User: My target is a 2Fe-2S ferredoxin-type domain-containing protein from Spirochaetaceae.

Target sequence: MLIEFVLNDEPTSVEVPAYKRLADVLREGFNLTGLRSACGKGYCGLCTVVLNEELVYSCMIPVFQIRGKSVQTIEGYAETEGFNDVFEGFKEAGVHLCDYCAPTRTLTTGILLDRYVRPDARQIEEILSSVKCNCTPYETLKKGILLTSQIRQKRLKS

Starting minibinder: SGPSPEYLAKFEKQKDSLIAMFKKYGLSEKTIEELLSQIKNEEYDESFELIQEASGSNKLIREFMMFLNAHLLN

The two are predicted to dock like this:
């Protein structure tokens, strides 16, 4: 099956069976290794990407479902000012991420704040619980999100 | 040529499980028969499109993808 889509703002295509997992196509077909693959069951969240502005577990998406859609990975997000906000906010909060979860925690925080620059406690909890990693204390991650929110608010005012 | 005897043996082992999966999501008997024919003949692209059209269930599609990879595509 030929699948045409937009990957990190670039129109592209891939020819693969419909049953291939999006996570596998992105890692193996496009060498996007900032996307991690661990559980393969939609539990750990380390495979999270953006599909048409929604955070999805790419290991749970059959690749045929991306036809005509836009996919964004951490590699694409890293080119944005929003990424810089997250990098600085996590640095200020003392967030120390392991190599495995760092791309995912960064992407999910950035996308949360793209949608809600002043997220409430439920929105923060939902994003933090979507990724299963214990390398950083929960309260430190929450502080990181809140500091990133402040940084982004200041940047958007100027 | 058609599917291998080894594949057909795997399919027959899994046929009741596939029927149960599709029935769980309320697919009609006619749609289930069409899906079984497609899966038996390794017409997976068609089977995914039919499941999407007939159910609109992302949960069924994910369950079917996981099932294929675990039981038929090895």
């Amino acid at each position: 099956m030929l699948i045409e889509f937009v990957l990190n703002d670039e129109p592209t295509s891939v020819e693969v069976p419909a049953y291939k997992r999006l996570a596998d196509v992105l890692r193996e077909g496009f060498n996007l290794t900032g996307l991690r693959s661990a559980c393969g069951k939609g539990y750990c969240g380390l495979c999270t990407v953006v599909l048409n502005e929604e955070l999805v577990y790419s290991c749970m998406i059959p690749v045929f479902q991306i036809r005509g859609k836009s996919v964004q990975t951490i590699e694409g997000y890293a080119e944005t000012e929003g990424f810089n906000d997250v990098f600085e906010g996590f640095k200020e909060a003392g967030v120390h991420l392991c190599d495995y979860c760092a791309p995912t925690r960064t992407l999910t925080t950035g996308i949360l704040l793209d949608r809600y620059v002043r997220p409430d406690a439920r929105q923060i909890e939902e994003i933090l619980s979507s990724v299963k990693c214990n390398c950083t204390p929960y309260e430190t991650l929450k502080k990181g999100i809140l500091l990133t929110s402040q940084i982004r608010q200041k940047r958007l005012k100027s | 040529s058609g599917p291998s005897p080894e594949y057909l043996a795997k399919f027959e082992k899994q046929k009741d499980s596939l029927i149960a999966m599709f029935k769980k999501y309320g697919l009609s008997e006619k749609t289930i028969e069409e899906l079984l024919s497609q899966i038996k003949n390794e017409e997976y692209d068609e089977s995914f499109e039919l499941i999407q059209e007939a159910s609109g269930s992302n949960k069924l599609i994910r369950e079917f993808m996981m099932f294929l990879n675990a039981h038929l595509l090895n």

How does the binder sit?

Reply: It docks mainly through its third and fourth helices. These cover the target's Met1, loop residues including Ala18, Tyr19, Arg21 and Met60 to Pro62, and the helical Phe64 and Gln65. All structures and binding effects here are model predictions, and experiments might disagree.

User: Each mutant builds on the best binder so far, the parent. Does threonine in place of Asp45, with methionine in place of Leu68, enhance binding?

Reply: Asp45, in helix 3, hydrogen-bonds to the backbone of the target's Met1 and Ala18, while Leu68, in helix 4, grazes its Tyr19. No, predicted binding falls sharply. No reliable pose emerges; threonine may be too short for those bonds, though either mutation could be responsible.

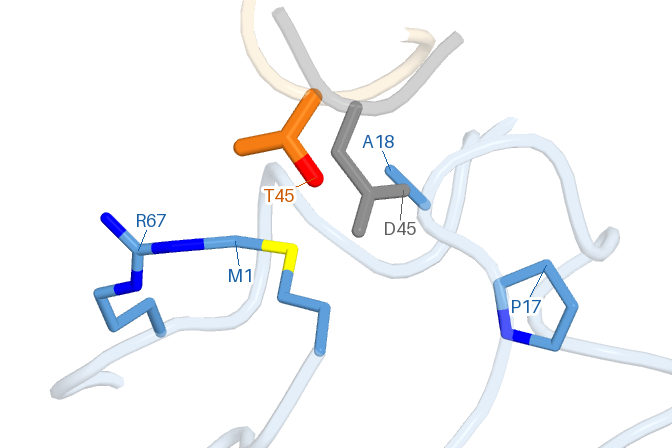
Threonine in place of Asp45 near Met1 and Ala18, with the old side chain gray, the new orange and target residues blue. These views use one predicted model apiece and draw its polar contacts as dashes; the text goes by what most predictions agree on, which may be fewer bonds.

User: Could glutamate in place of Asp45, with asparagine in place of Met66, cost some grip?

Reply: Met66, in helix 4, rests against the target's Arg21. Yes, the modelled grip loosens, and placement is uncertain. Glutamate keeps the charge, but its length may misalign the backbone bonds.

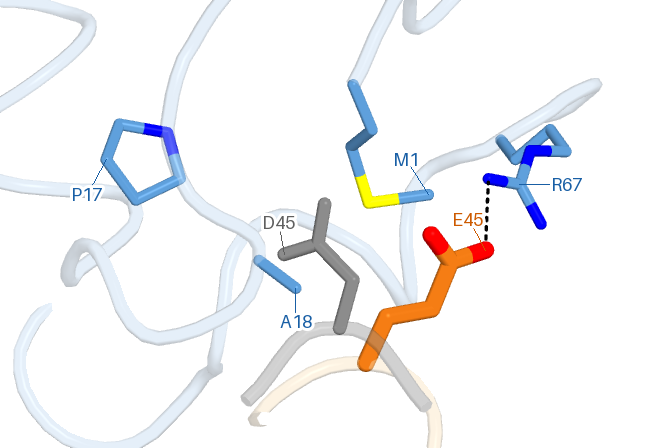
Glutamate in place of Asp45, near the target's Met1 and Ala18.

User: Is tyrosine in place of Phe48, with leucine in place of the binder's Ile61, tighter or looser?

Reply: Phe48, in helix 3, nestles among the target's Ala18, Tyr19, Pro62 and Phe64; Ile61, in helix 4, meets its Pro62, Phe64 and Gln65. Much looser, by prediction. With no dependable pose, I can only suspect that this nonpolar patch is sensitive to shape or polarity.

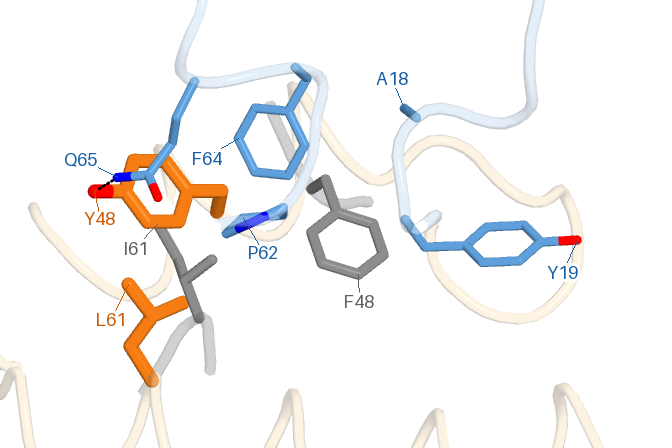
Tyrosine 48 and leucine 61 by the target's Pro62 and Phe64.

User: Give me a call on arginine in place of Met65: keep, cut or indifferent?

Reply: Met65, in helix 4, lies against the target's Arg21, Met60, Ile61 and Pro62. Cut; computed binding is far worse. Docking becomes uncertain, probably because a positive charge enters a largely nonpolar site beside Arg21.

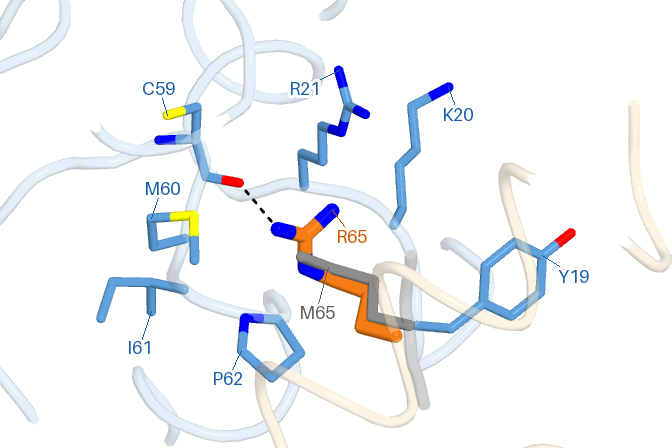
Arginine in place of Met65, near the target's Arg21 and Met60.

User: Would binding suffer with glutamate in place of Asp45, isoleucine in place of Phe48 and phenylalanine in place of Met65?

Reply: Those residues supply the backbone bonds and flank the target's Pro62. Yes, predicted binding suffers badly. There is no trustworthy pose, and the three effects cannot be separated.

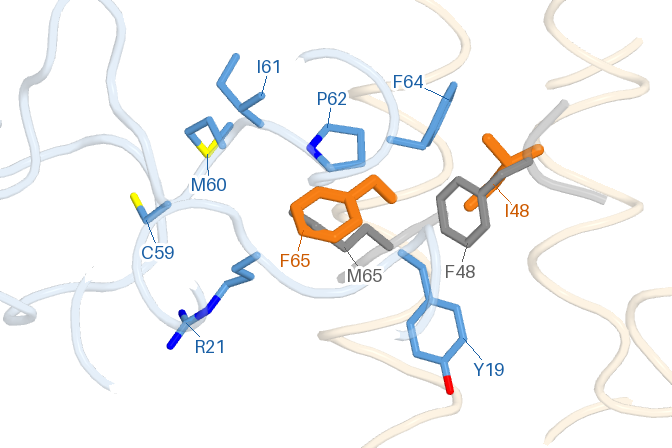
Phenylalanine 65 and isoleucine 48 by the target's Tyr19 and Pro62.

User: Does tyrosine in place of both Glu49 and Leu73 enhance binding?

Reply: Glu49, in helix 3, touches the target's Met1 and forms a salt bridge with its Arg67; Leu73, in the tail, leans on its Tyr19. No, expected binding drops. The pose is unresolved, but losing the salt bridge plausibly contributes.

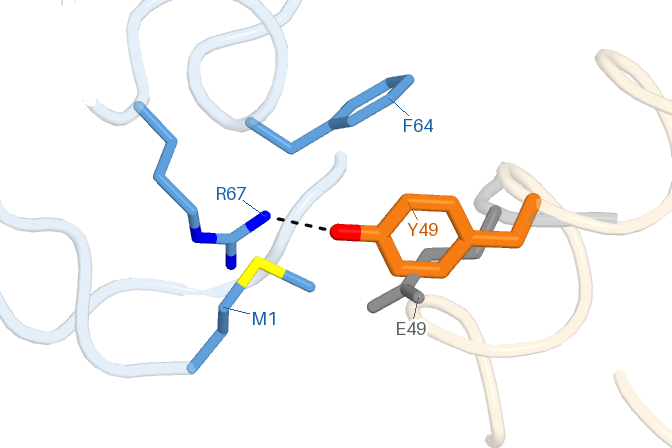
Tyrosine in place of Glu49, near the target's Met1 and Arg67.

User: Could glutamate in place of Asp45, alanine in place of Phe48 and methionine in place of Gln52 cost grip?

Reply: All sit on helix 3, with Gln52 joining Phe48 against the target's Phe64. Yes, the predicted grip loosens greatly. No convincing complex forms; alanine may leave a cavity where the ring was.

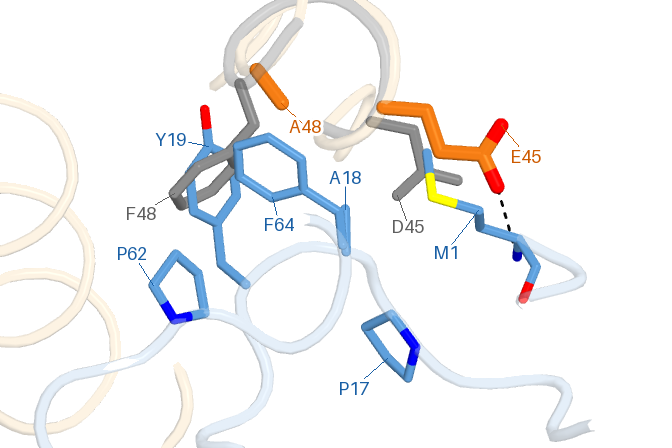
Alanine 48 and glutamate 45 by the target's Met1, Ala18 and Phe64.

User: Is leucine in place of Phe48, with glutamate in place of Leu68, tighter or looser?

Reply: Phe48 spans the patch around the target's Pro62, whereas Leu68 is peripheral. Far looser in the model, with no settled pose. Leucine may fill the patch poorly, although the added charge could also matter.

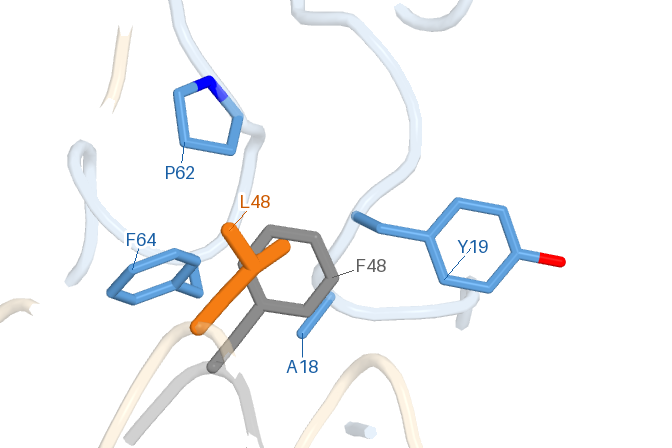
Leucine in place of Phe48, near the target's Pro62 and Phe64.

User: What is your call on tryptophan in place of Phe48 alone?

Reply: The existing ring touches both of the target's nearby aromatics, Tyr19 and Phe64. Cut; predicted binding worsens. Placement is doubtful, suggesting that the larger ring does not fit.

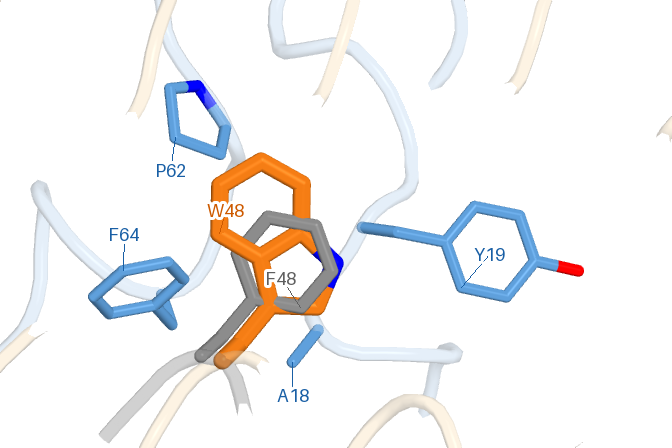
Tryptophan in place of Phe48, near the target's Tyr19 and Phe64.

User: Would binding suffer with lysine in place of Glu34, aspartate in place of Gln52 and asparagine in place of Arg62?

Reply: Glu34, in helix 2, has no lasting target contact. Gln52 touches the target's Phe64, and Arg62, in helix 4, skims its Met60 and Ile61. No, predicted binding improves, and this mutant becomes the parent.

Asn62 hydrogen-bonds to the target's Gln65, which the binder's Asn58 now also packs against. Asp52 stays on the target's Phe64, joined by Glu49, while Lys34 makes no steady contact. The new bond may help, but no mutation is isolated.

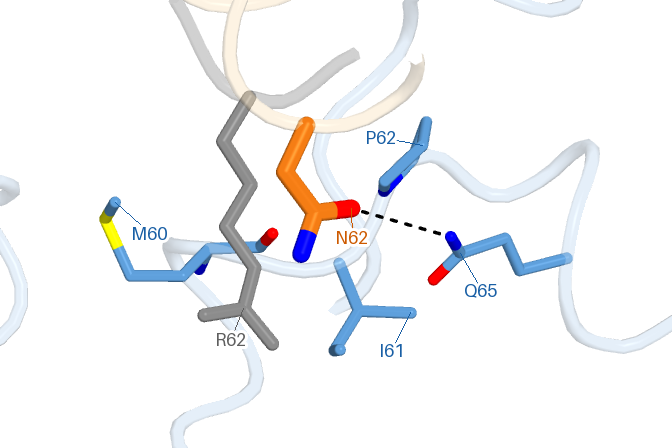
Asparagine in place of Arg62, near the target's Met60 and Gln65.

User: Does binding improve with histidine in place of Tyr44, threonine in place of Asn62 and isoleucine in place of Met65?

Reply: Tyr44, in helix 3, and Met65 both touch the target's Tyr19 in this parent, while Asn62 bonds to its Gln65. No, computed binding drops steeply. His44 loses its contact, Thr62 loses the bond, and Ile65 reaches only the target's Tyr19 and Pro62. The thinner interface probably explains it.

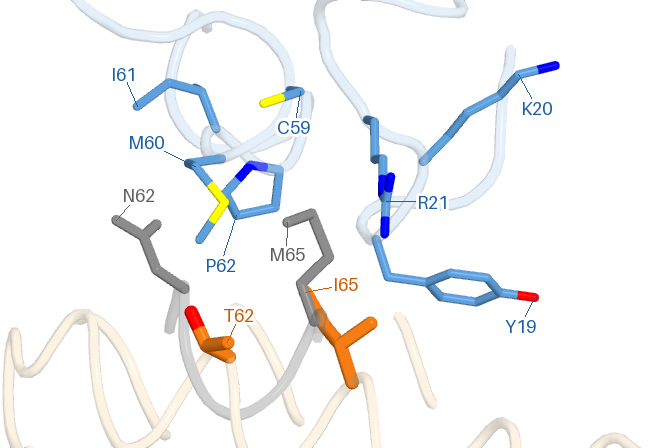
Isoleucine 65 and threonine 62 by the target's Tyr19, Met60 and Pro62.

User: Could phenylalanine in place of Met65, by itself, cost grip?

Reply: Met65 contacts the target's Tyr19, Arg21, Met60, Ile61 and Pro62. No, the modelled grip tightens, giving a new parent. Phe65 keeps those partners, and its rigid ring may fill the site better, even though the binder's Asn58 and Ile61 shed some contacts. The earlier triple mutant containing it therefore probably suffered from its other mutations.

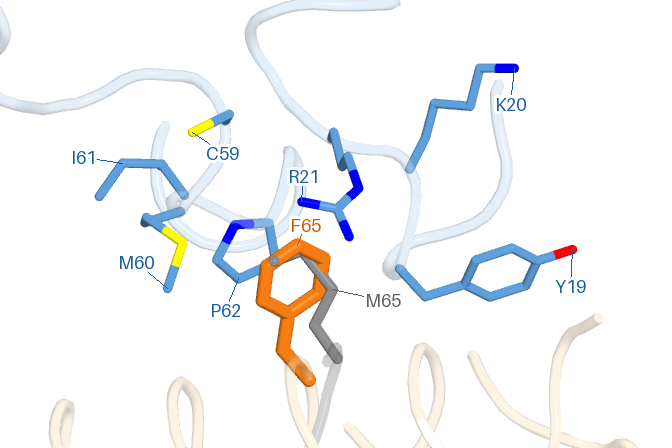
Phenylalanine in place of Met65, near the target's Tyr19, Arg21 and Met60.

User: Tighter or looser with histidine in place of Asn62, tyrosine in place of Phe65 and valine in place of Leu73?

Reply: Asn62 bonds to the target's Gln65, Phe65 occupies the site by its Met60, and Leu73 touches its Tyr19. Much looser, as predicted. His62 and Tyr65 bond to the target's backbone at Met60 and Cys59 respectively, and Val73 retains its contact, but Phe48 leaves the target's Pro62. The new bonds may not repay burying polar groups.

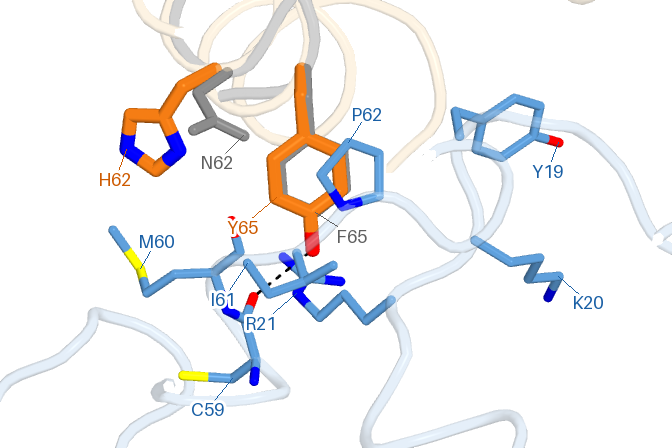
Tyrosine 65 and histidine 62 by the target's Cys59 and Met60.

User: Keep or cut tryptophan in place of Asp52, with glutamine in place of Asn69?

Reply: Asp52 lies on the target's Phe64; Asn69, in helix 4, only brushes its Tyr19 and Arg21. Keep; predicted binding improves, so this is now the parent. The longer Gln69 hydrogen-bonds to the target's Arg21 and Tyr19 backbone, while Trp52 sets a broad ring against its Phe64. Either or both could account for the gain.

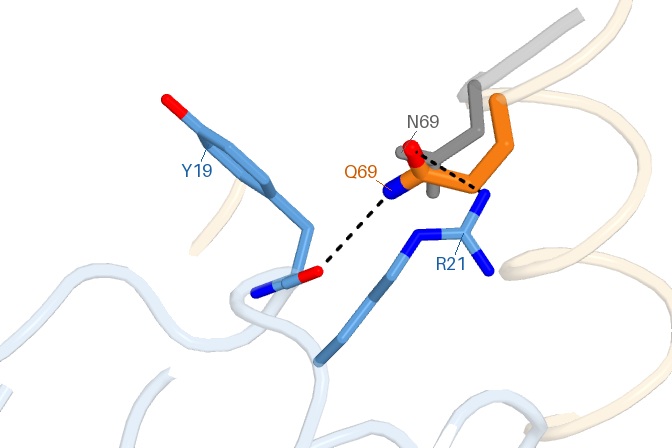
Glutamine in place of Asn69, near the target's Tyr19 and Arg21.

User: Would binding suffer with just tyrosine in place of Phe48?

Reply: Phe48 still touches the target's Ala18, Tyr19, Pro62 and Phe64. Yes, expected binding suffers severely. Tyr48 keeps the same neighbours, so contacts do not explain it. Perhaps the hydroxyl is crowded or buried without a partner.

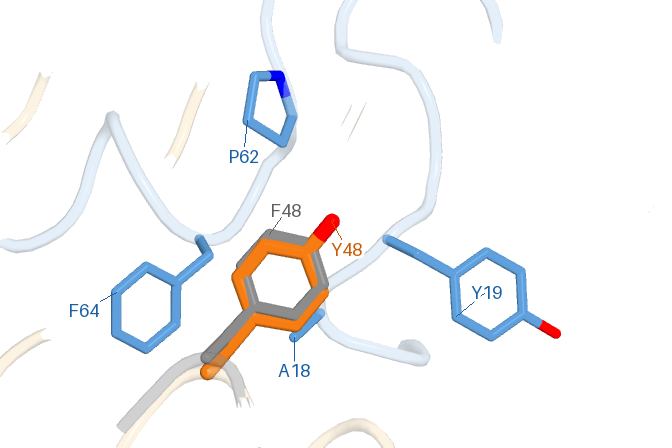
Tyrosine in place of Phe48, near the target's Ala18 and Pro62.

User: Does tryptophan in place of Tyr44, with glutamate in place of Trp52 and tyrosine in place of Phe65, enhance binding?

Reply: Tyr44 and Phe65 share the target's Tyr19, and Trp52 covers its Phe64. No, modelled binding is greatly reduced. Trp44 keeps its contact and Glu52 gains a salt bridge with the target's Arg67. Tyr65 again bonds to the target's Cys59 backbone but leaves its Tyr19 and Arg21, and Phe48 slips off its Pro62. Lost packing seemingly outweighs the polar gains.

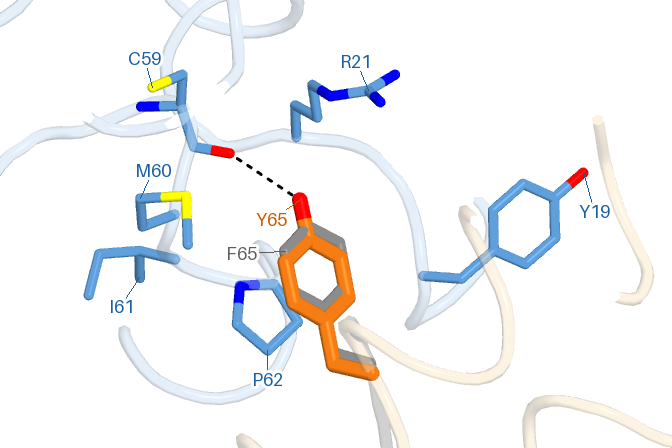
Tyrosine in place of Phe65, near the target's Cys59 and Met60.

User: Could isoleucine in place of both Asp45 and Gln69, with valine in place of Phe65, cost grip?

Reply: Asp45 and Gln69 hydrogen-bond to the target's backbone, and Phe65 packs around its Met60. Yes, the computed grip weakens drastically. No credible pose remains, plausibly because isoleucine cannot make those bonds and valine underfills the site.

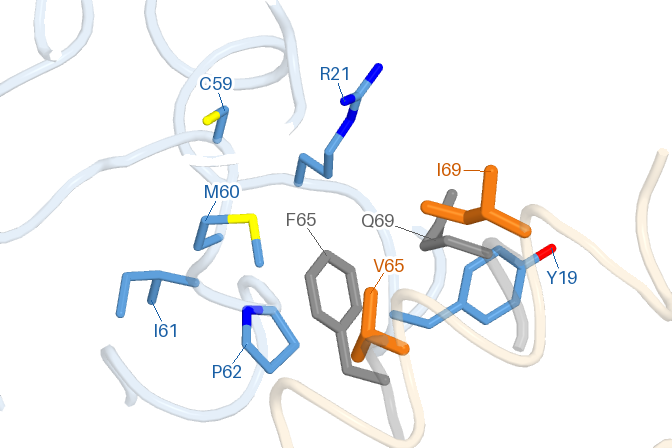
Valine 65 and isoleucine 69 by the target's Tyr19, Arg21 and Met60.

User: Tighter or looser with asparagine in place of Phe48, isoleucine in place of Glu49 and methionine in place of the binder's Ile61?

Reply: All three touch the target's Phe64, and Glu49 pairs with its Arg67. Far looser, the prediction says. Docking is unreliable, likely reflecting the loss of both ring and salt bridge.

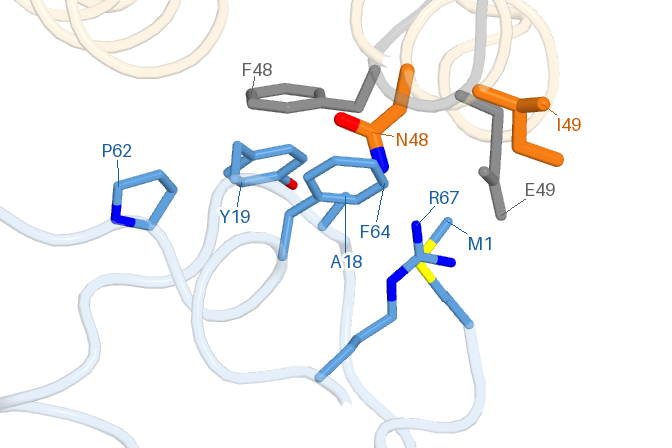
Asparagine 48 and isoleucine 49, laid onto the parent's pose, by the target's Phe64 and Arg67.

User: Which design comes out best, and what does this target want?

Reply: The best carries Lys34, Trp52, Asn62, Phe65 and Gln69. It is predicted to bind far better than the start, with a confidently modelled interface.

Final sequence: SGPSPEYLAKFEKQKDSLIAMFKKYGLSEKTIEKLLSQIKNEEYDESFELIWEASGSNKLINEFFMFLQAHLLN

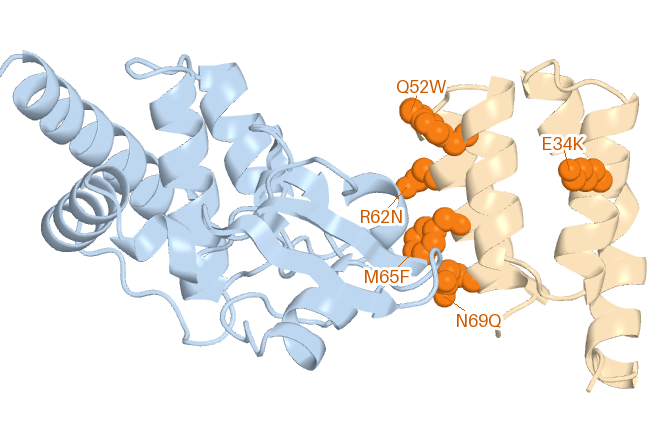
The final complex, with the target pale blue, the binder pale orange and side chains differing from the start as orange spheres.

The predictions favor phenylalanine at binder positions 48 and 65, on either side of the target's Pro62; single mutations support both. Around them, they favor Asp45 and Gln69 bonding to the target's backbone, Glu49 pairing with its Arg67, Tyr44 and Leu73 on its Tyr19, and Trp52 and Ile61 on its Phe64. Those choices, like a small polar residue at 62, rest on combined mutations and are less certain.

They disfavor tyrosine or tryptophan at 48, arginine at 65 and, more tentatively, smaller side chains at either position or tyrosine at 65. Above all, they favor preserving close nonpolar packing over trading it for extra polar bonds.